The target is a tetratricopeptide repeat protein from Desulfovibrio.

Target sequence: MSEPRTPCPGRCRTLRLVGSLCRGGMRLFDNDESVLAERMQRQALVLVAELGGMPVLEAKIRNNLGVILTCSGRLDEAEAELGRALELIRARIGDGNRVHQIVRMNLRTTLNRQLDRQMGPILAAAV

Starting nanobody, numbered sequentially along the chain: QVQLQESGGGLVQPGGSLRLSCAASGTTLGSNPLGWYRQAPGKERELVASILPSGITIYAESVEGRFTISRDNVKNTLYLQMNSLKPEDTAMYYCRDRSSGSWGQGTQVTVSS

Structure prediction before any mutation:
Amino acid sequence: MSEPRTPCPGRCRTLRLVGSLCRGGMRLFDNDESVLAERMQRQALVLVAELGGMPVLEAKIRNNLGVILTCSGRLDEAEAELGRALELIRARIGDGNRVHQIVRMNLRTTLNRQLDRQMGPILAAAV
Amino acid sequence: QVQLQESGGGLVQPGGSLRLSCAASGTTLGSNPLGWYRQAPGKERELVASILPSGITIYAESVEGRFTISRDNVKNTLYLQMNSLKPEDTAMYYCRDRSSGSWGQGTQVTVSS
């Protein structure tokens, strides 16, 4: 075995498609195409499941979903996705890394927006 | 008829520590999403720390590494351990049970040299 080989060419193509969905989806999100962006992230999750458990990649996709959901005002769904992403990161590579820090930062943003929702015009007037 | 009662505030010098408590009645804190918030004079109320239903803790960037949120389900009490306090931490601190939407009445923390 003098040369390394990829034993499953379809697996490599699936990984490239996941990458394309993740990056392309976030590019669409940056251009206000949030519905399509969300669909692309969810399709990426389906493909990751087919590859048989890629927790850090799954966490990054769920983080992307969380960002999209937060900006779309779906704050409780966003919290669930970002929380799941944090669990996956911590379990696989711990909490002392940049990926964990980014996901925590995004979750903090979601929690702050939930607070702002609760402190809307009625609550602001009462204070 | 959820009631939340904060305590443990006070005057402390910079670098000092305080532990805030929030005793709950009319609910079981359990795995409820819980949080500590604060409001300085002239500012909007802001998140300080939260425990998510999953048990994950999240902190405001300004307090990360200095504050620790925890709960004691036997005492039905939420805690905030505040270390390395700074003058900018001066605020009225509130606890909240996000399931019921209930707020406590607040406890004052003043960090003054």
């Amino acid at each position: 075995m003098s040369e390394p080989r990829t034993p499953c060419p379809g697996r490599c193509r699936t990984l490239r498609l996941v990458g394309s969905l993740c990056r392309g989806g976030m590019r669409l999100f940056d251009n206000d195409e949030s519905v399509l962006a969300e669909r692309m992230q969810r399709q990426a999750l389906v493909l990751v499941a087919e590859l048989g458990g890629m927790p850090v990649l799954e966490a990054k996709i769920r983080n992307n979903l969380g960002v999209i959901l937060t900006c779309s005002g779906r704050l409780d769904e966003a919290e669930a996705e970002l929380g799941r992403a944090l669990e996956l990161i911590r379990a696989r590579i711990g909490d002392g890394n940049r990926v964990h820090q980014i996901v925590r930062m995004n979750l903090r943003t979601t929690l702050n927006r939930q607070l702002d929702r609760q402190m809307g015009p009625i609550l602001a007037a009462a204070v | 008829q959820v009631q939340l009662q904060e305590s443990g505030g006070g005057l402390v010098q910079p670098g000092g520590s305080l532990r805030l408590s929030c005793a709950a009645s009319g609910t079981t804190l359990g795995s409820n999403p819980l949080g500590w918030y604060r409001q300085a004079p002239g500012k909007e109320r802001e998140l300080v720390a939260s425990i998510l239903p999953s048990g994950i803790t999240i902190y405001a960037e300004s307090v990360e590494g200095r504050f620790t949120i925890s709960r004691d389900n036997v005492k039905n009490t939420l805690y905030l351990q505040m270390n390395s306090l700074k003058p900018e931490d001066t605020a009225m601190y509130y606890c909240r049970d996000r399931s019921s939407g209930s707020w406590g009445q607040g406890t004052q923390v003043t960090v003054s040299s």

All structures and binding outcomes here come from computation rather than measurement.

## Trial 1: I56 and G101

Would I56->V in CDR2 and G101->N in CDR3 be a step backward for this binder?

Result: No, a predicted step forward, and the pair becomes the current lead.

The binder's I56 lies against target G83, L86 and E87, while the smaller valine keeps only L86. G101 has no lasting contact, but asparagine adds an amide that hydrogen bonds to target Q118, as the binder's R96 loses its own bond to that residue. The new bond may help, though the two edits cannot be credited separately.

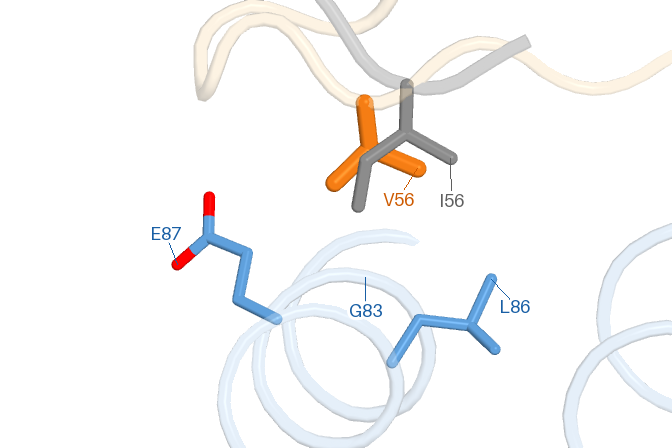
I56->V beside target G83, L86 and E87, with the old side chain in gray, the new one in orange and target residues in blue. Only one of the repeated predictions is pictured each time, with dashes for its possible hydrogen bonds; the discussion ignores those that don't recur across predictions.

## Trial 2: V56, Y59 and R98

With V56->M and Y59->V in CDR2 and R98->S in CDR3, does the binder still hold onto the target as well as before?

Result: No, it is predicted to hold on far less well, and the edits are dropped.

No reliable binding arrangement emerges. In the current lead, V56 touches target L86, the backbone of Y59 hydrogen bonds to target R108, and R98 forms a salt bridge with target E79 and a hydrogen bond with Q114. Serine is too short and uncharged to replace that arginine, which is one plausible cause among three changes.

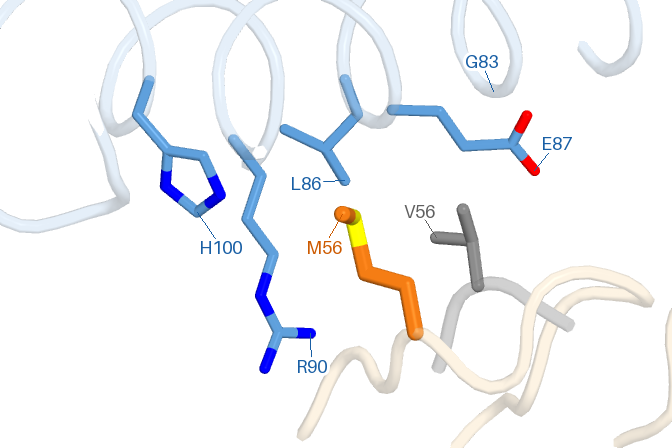
V56->M with target G83, L86, E87 and R90.

## Trial 3: S54

Does S54->N in CDR2 make the binder–target association less stable?

Result: No, the modelled association becomes more stable, and N54 joins the current lead.

The binder's serine hydrogen bonds to target E87, whereas asparagine bonds to the backbone of target G83. Glycine leaves a helix backbone relatively exposed, and the longer amide seems well suited to reaching it. The gain comes even though the binder's framework residue E64 loses its salt bridge with target R104.

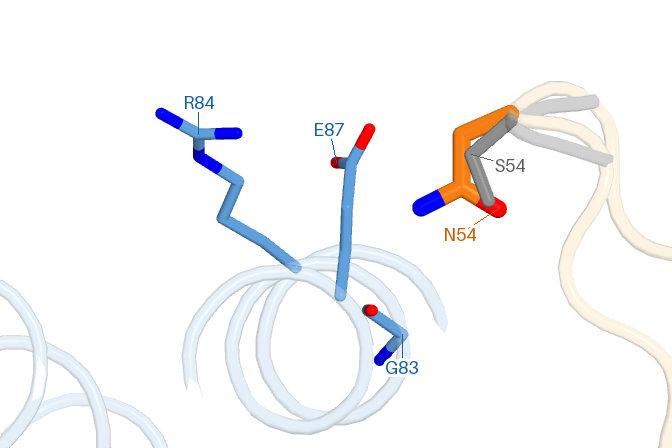
S54->N near target G83, R84 and E87.

## Trial 4: N54, V56 and N101

Would N54->D and V56->R in CDR2, plus N101->Y in CDR3, set this binder back?

Result: Yes, predicted binding worsens sharply, so the current lead stays.

The variant has no dependable placement on the target, so the reasons are inferences. Aspartate cannot donate N54's hydrogen bond to target G83 and brings negative charge near E87. Arginine puts a long, charged chain where V56 nestles against target L86 and E87. Tyrosine replaces the compact amide bonded to target Q118. Any of these could contribute.

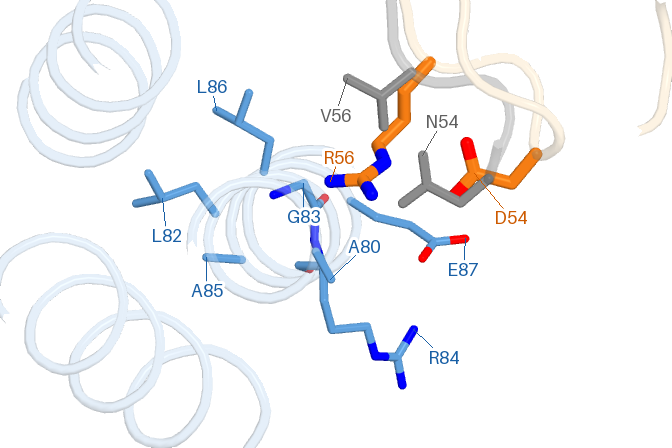
V56->R and N54->D overlaid on the current lead's pose, near target G83, L86 and E87.

## Trial 5: P33, T57 and R98

Does the variant with P33->R in CDR1, T57->E in CDR2 and R98->K in CDR3 grip the target as well as before?

Result: Yes, and the prediction is even better. All three edits carry forward.

The binder's P33 makes no sustained contact, but arginine reaches target D76 and E79 and forms salt bridges with both. K98 preserves R98's links to target E79 and Q114, while position 57 stays out of contact. Elsewhere, the binder's N54 adds a hydrogen bond to target E87, and E64 regains target R104. Extra positive charge at the acidic patch is an appealing explanation, although this trial does not isolate it.

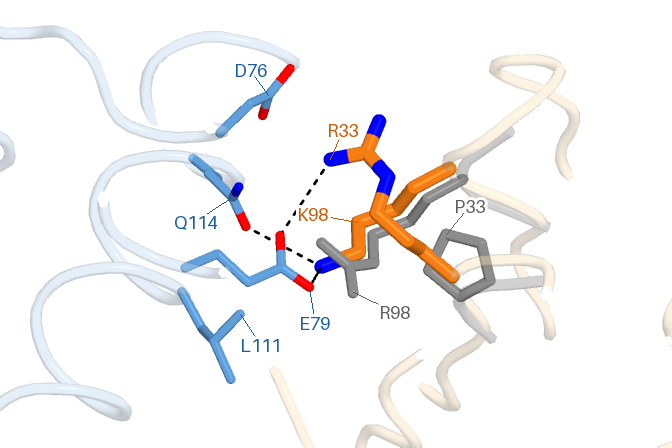
R98->K and P33->R with target D76, E79, L111 and Q114.

## Trial 6: I58 and Y59

Do I58->L and Y59->N, both in CDR2, destabilize the association?

Result: No, computed stability is about the same, and neither edit is kept.

At binder position 58, leucine sits against the same target residues as isoleucine: R104, L107, R108 and L111. Position 59 still bonds to target R108 through its backbone, which probably explains why tyrosine can go. A new backbone hydrogen bond from the binder's E57 to target R104 brings no clear benefit.

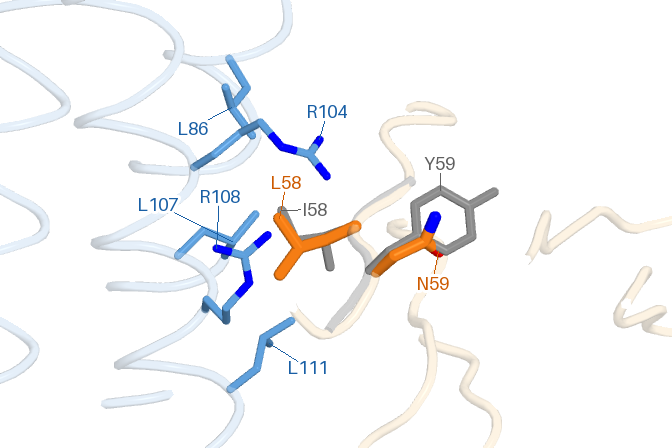
I58->L and Y59->N with target R104, L107, R108 and L111.

## Trial 7: R96

Would R96->Y in CDR3 be a step backward?

Result: No, it is predicted to be a step forward, and Y96 enters the current lead.

By now the binder's R96 again hydrogen bonds to target Q118 and rests against it. Tyrosine does both too, perhaps with the advantage of a rigid ring over a flexible chain.

Other contacts shift as well. The binder's R33 gives up target D76, settles against E79 and hydrogen bonds to Q114, while K98 picks up D76. The binder's N54 and I58 lose their close packing with target E87 and L111, respectively. The gain may come partly from this rearrangement.

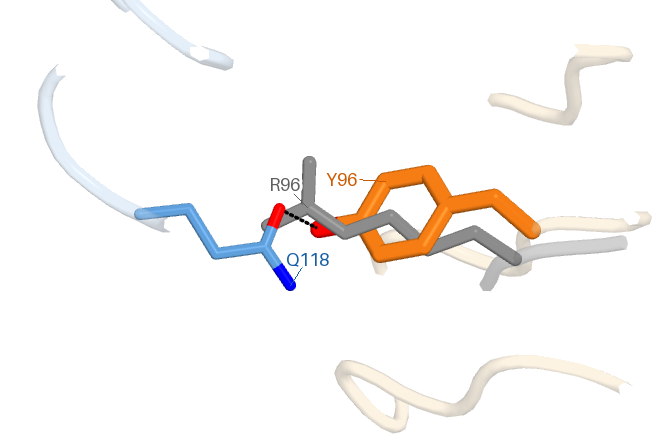
R96->Y beside target Q118.

## Trial 8: R33

Does the R33->I variant, altered in CDR1, still hold onto the target as well as before?

Result: No, its predicted hold is far weaker, and R33 stays.

The complex can no longer be modelled with confidence. Isoleucine can supply neither the arginine's salt bridge to target E79 nor its hydrogen bond to Q114. Earlier designs manage with proline here, so lost contacts may not be the whole story. A branched, greasy side chain may also fit this polar spot poorly.

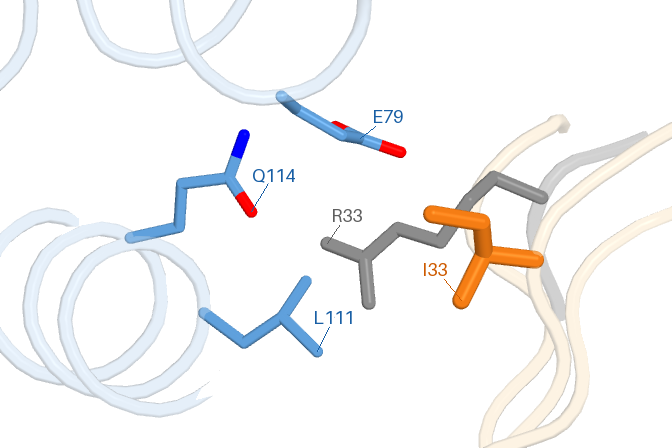
R33->I near target E79, L111 and Q114.

## Trial 9: I58 and K98

Do I58->R in CDR2 and K98->Y in CDR3 make the association less stable?

Result: Yes, it is expected to be much less stable, and both edits are discarded.

No trustworthy bound structure results. The binder's I58 normally tucks against target L107, R104 and R108, where another arginine would probably be repelled. Tyrosine at 98 gives up the lysine's salt bridge with target D76. Both changes look chemically unfavorable, and their effects cannot be separated.

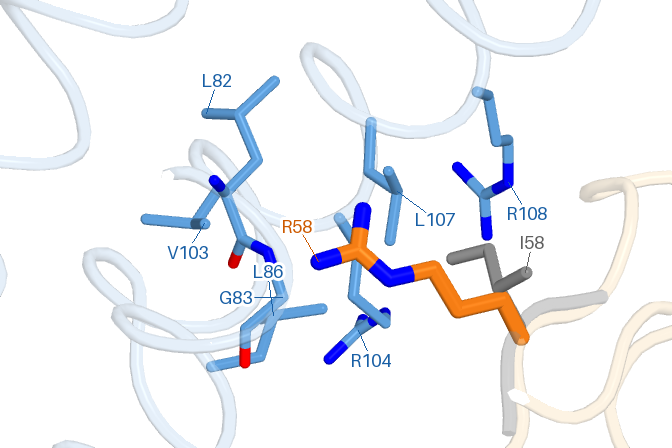
I58->R overlaid on the current lead's pose, near target L86, R104, L107 and R108.

## Trial 10: S99

Would S99->G in CDR3 cost this binder ground?

Result: No, the prediction is more like standing still, and the current lead keeps S99.

Neither serine nor glycine makes lasting contact with the target here. Removing the side chain sacrifices no interaction, and any added loop flexibility seems to matter little.

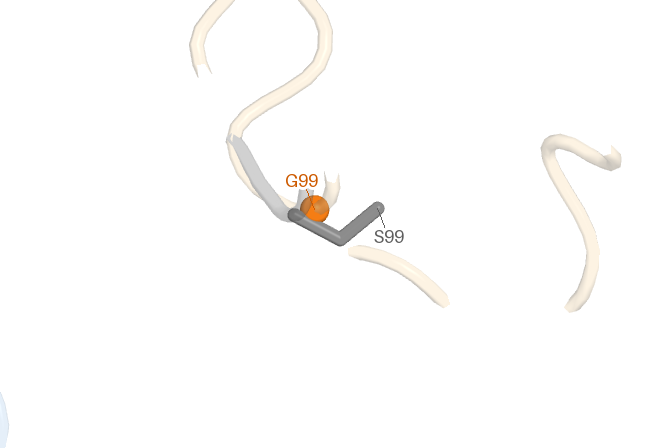
S99->G, with no target residue close enough to draw.

## Trial 11: P53

Does the binder hold on as well as before with P53->G in CDR2?

Result: Yes, about as well in the model, though the edit is not adopted.

The binder's proline only grazes target E79, and glycine loses even that. The binder's N54 drops its hydrogen bond to target E87, while R33 and I58 both gain contact with target L111. These small shifts may offset each other.

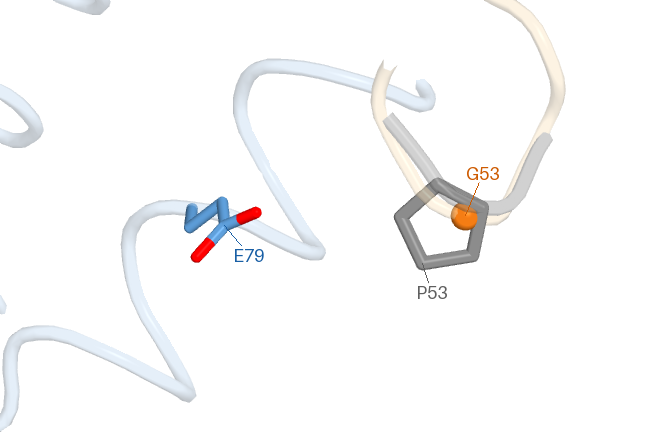
P53->G next to target E79.

## Trial 12: L34

Does L34->V in CDR1 loosen the association?

Result: No, predicted stability is about the same, and L34 remains.

Binder position 34 has no persistent target contact with either residue, and the swap keeps it hydrophobic. Its neighbor R33 gains contact with target L111, without evident benefit.

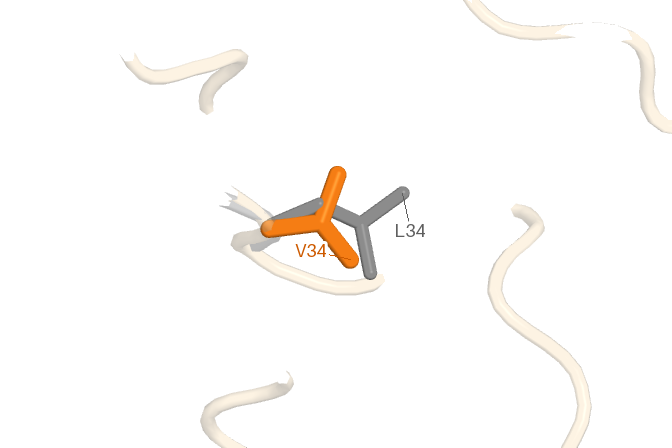
L34->V, with no target residue near enough to show.

## Trial 13: R33, L52 and Y59

Would R33->Q in CDR1, with L52->F and Y59->F in CDR2, be a step backward?

Result: Yes, computed binding worsens greatly, and none of the edits is kept.

The binder's Q33 hydrogen bonds to target E79 but loses arginine's salt bridge, close packing and bond to Q114. F52 keeps leucine's contacts with target E79 and L107 and adds L111, while F59 retains the backbone bond to target R108.

Elsewhere, the binder's K98 switches from target D76 to E79, N54 loses target G83, G55 gains a backbone bond to target R90, and I58 touches target L111. The new contacts evidently do not compensate. Losing R33's charge is a likely contributor, but the bulkier F52 could also displace its loop.

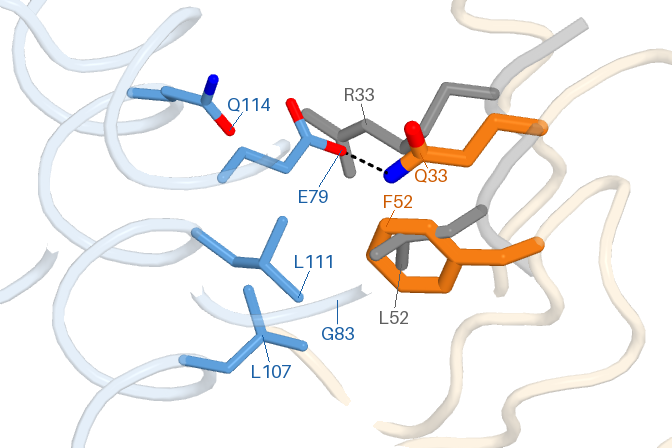
L52->F and R33->Q with target E79, G83, L107, L111 and Q114.

## Trial 14: R33

Does the R33->M variant, changed in CDR1, keep as good a hold on the target?

Result: No, it is predicted to hold on less well, so arginine stays.

Methionine is long and flexible but uncharged. It only brushes target E79 and makes no bond to Q114. The binder's K98 adds a salt bridge to E79 and I58 gains target L111, while N54 loses its bond to target E87. The setback is milder than with isoleucine, suggesting that shape matters here alongside charge.

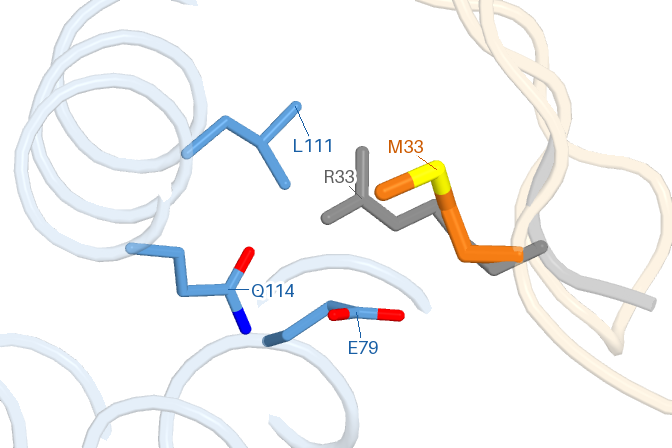
R33->M near target E79, L111 and Q114.

## Trial 15: Y59

Does Y59->T in CDR2 make the association less stable?

Result: No, modelled stability hardly changes, and the current lead stands.

Threonine keeps the binder's backbone hydrogen bond to target R108, as asparagine and phenylalanine do, so that bond seems to need no particular side chain. The binder's N54 loses its bond to target E87 at no apparent cost.

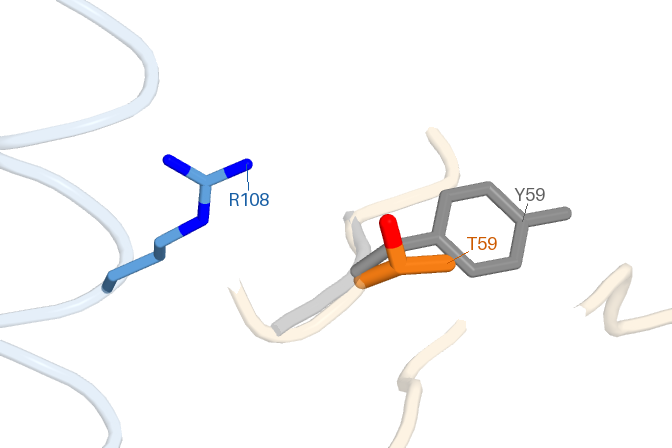
Y59->T beside target R108.

## Trial 16: N54, K98 and N101

Would N54->S in CDR2, with K98->M and N101->G in CDR3, move this binder backward?

Result: Yes, predicted binding is far worse, and the edits are left behind.

The variant settles into no convincing position on the target. The edits replace the side chains linking N54 to target G83 and E87, K98 to target D76, and N101 to target Q118. S54 and G101 both occur in the starting design, which casts suspicion on the uncharged M98, though the losses may add up.

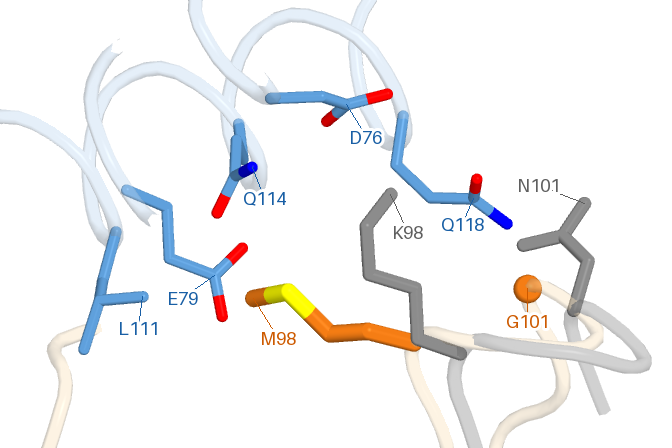
K98->M and N101->G with target D76, E79, Q114 and Q118.

## The best design

The best design is the one from trial 7, carrying P33->R, S54->N, I56->V, T57->E, R96->Y, R98->K and G101->N. It is predicted to bind far better than the starting nanobody, with a confidently modelled interface.

Its sequence: QVQLQESGGGLVQPGGSLRLSCAASGTTLGSNRLGWYRQAPGKERELVASILPNGVEIYAESVEGRFTISRDNVKNTLYLQMNSLKPEDTAMYYCYDKSSNSWGQGTQVTVSS

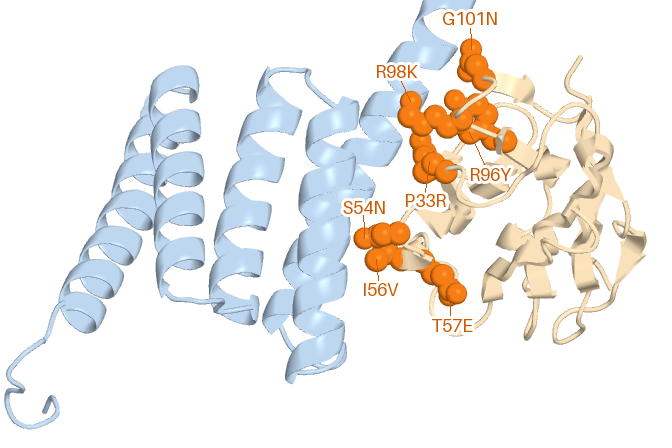
The whole final complex, with the target in pale blue, the binder in pale orange and side chains that differ from the start as orange spheres.

## What this target wants

The predictions favor long, positive side chains at binder positions 33 and 98, facing target E79 and D76. The evidence is most direct for R33, where single swaps to isoleucine or methionine both hurt. Arginine and lysine both serve at 98, and every variant without a positive charge there fares far worse, although each carries other edits.

Along the target's helices, the models favor aliphatic binder residues: leucine at 52 against L107, valine at 56 against L86, and isoleucine or leucine at 58 between R104 and R108. The framework contributes too, with L47 on target L111, Y37 and W103 on target L115, R45 on target M119, and E64 paired with target R104 and R108.

Neutral hydrogen-bonding side chains complete the predicted interface, with N54 at target G83 and E87, and Y96 and N101 at target Q118. Binder positions 34, 53, 59 and 99 tolerate some substitutions without gain. The predictions argue against removing the positive charges at 33 and 98 and, more tentatively, against aspartate at 54 or arginine at 56 or 58.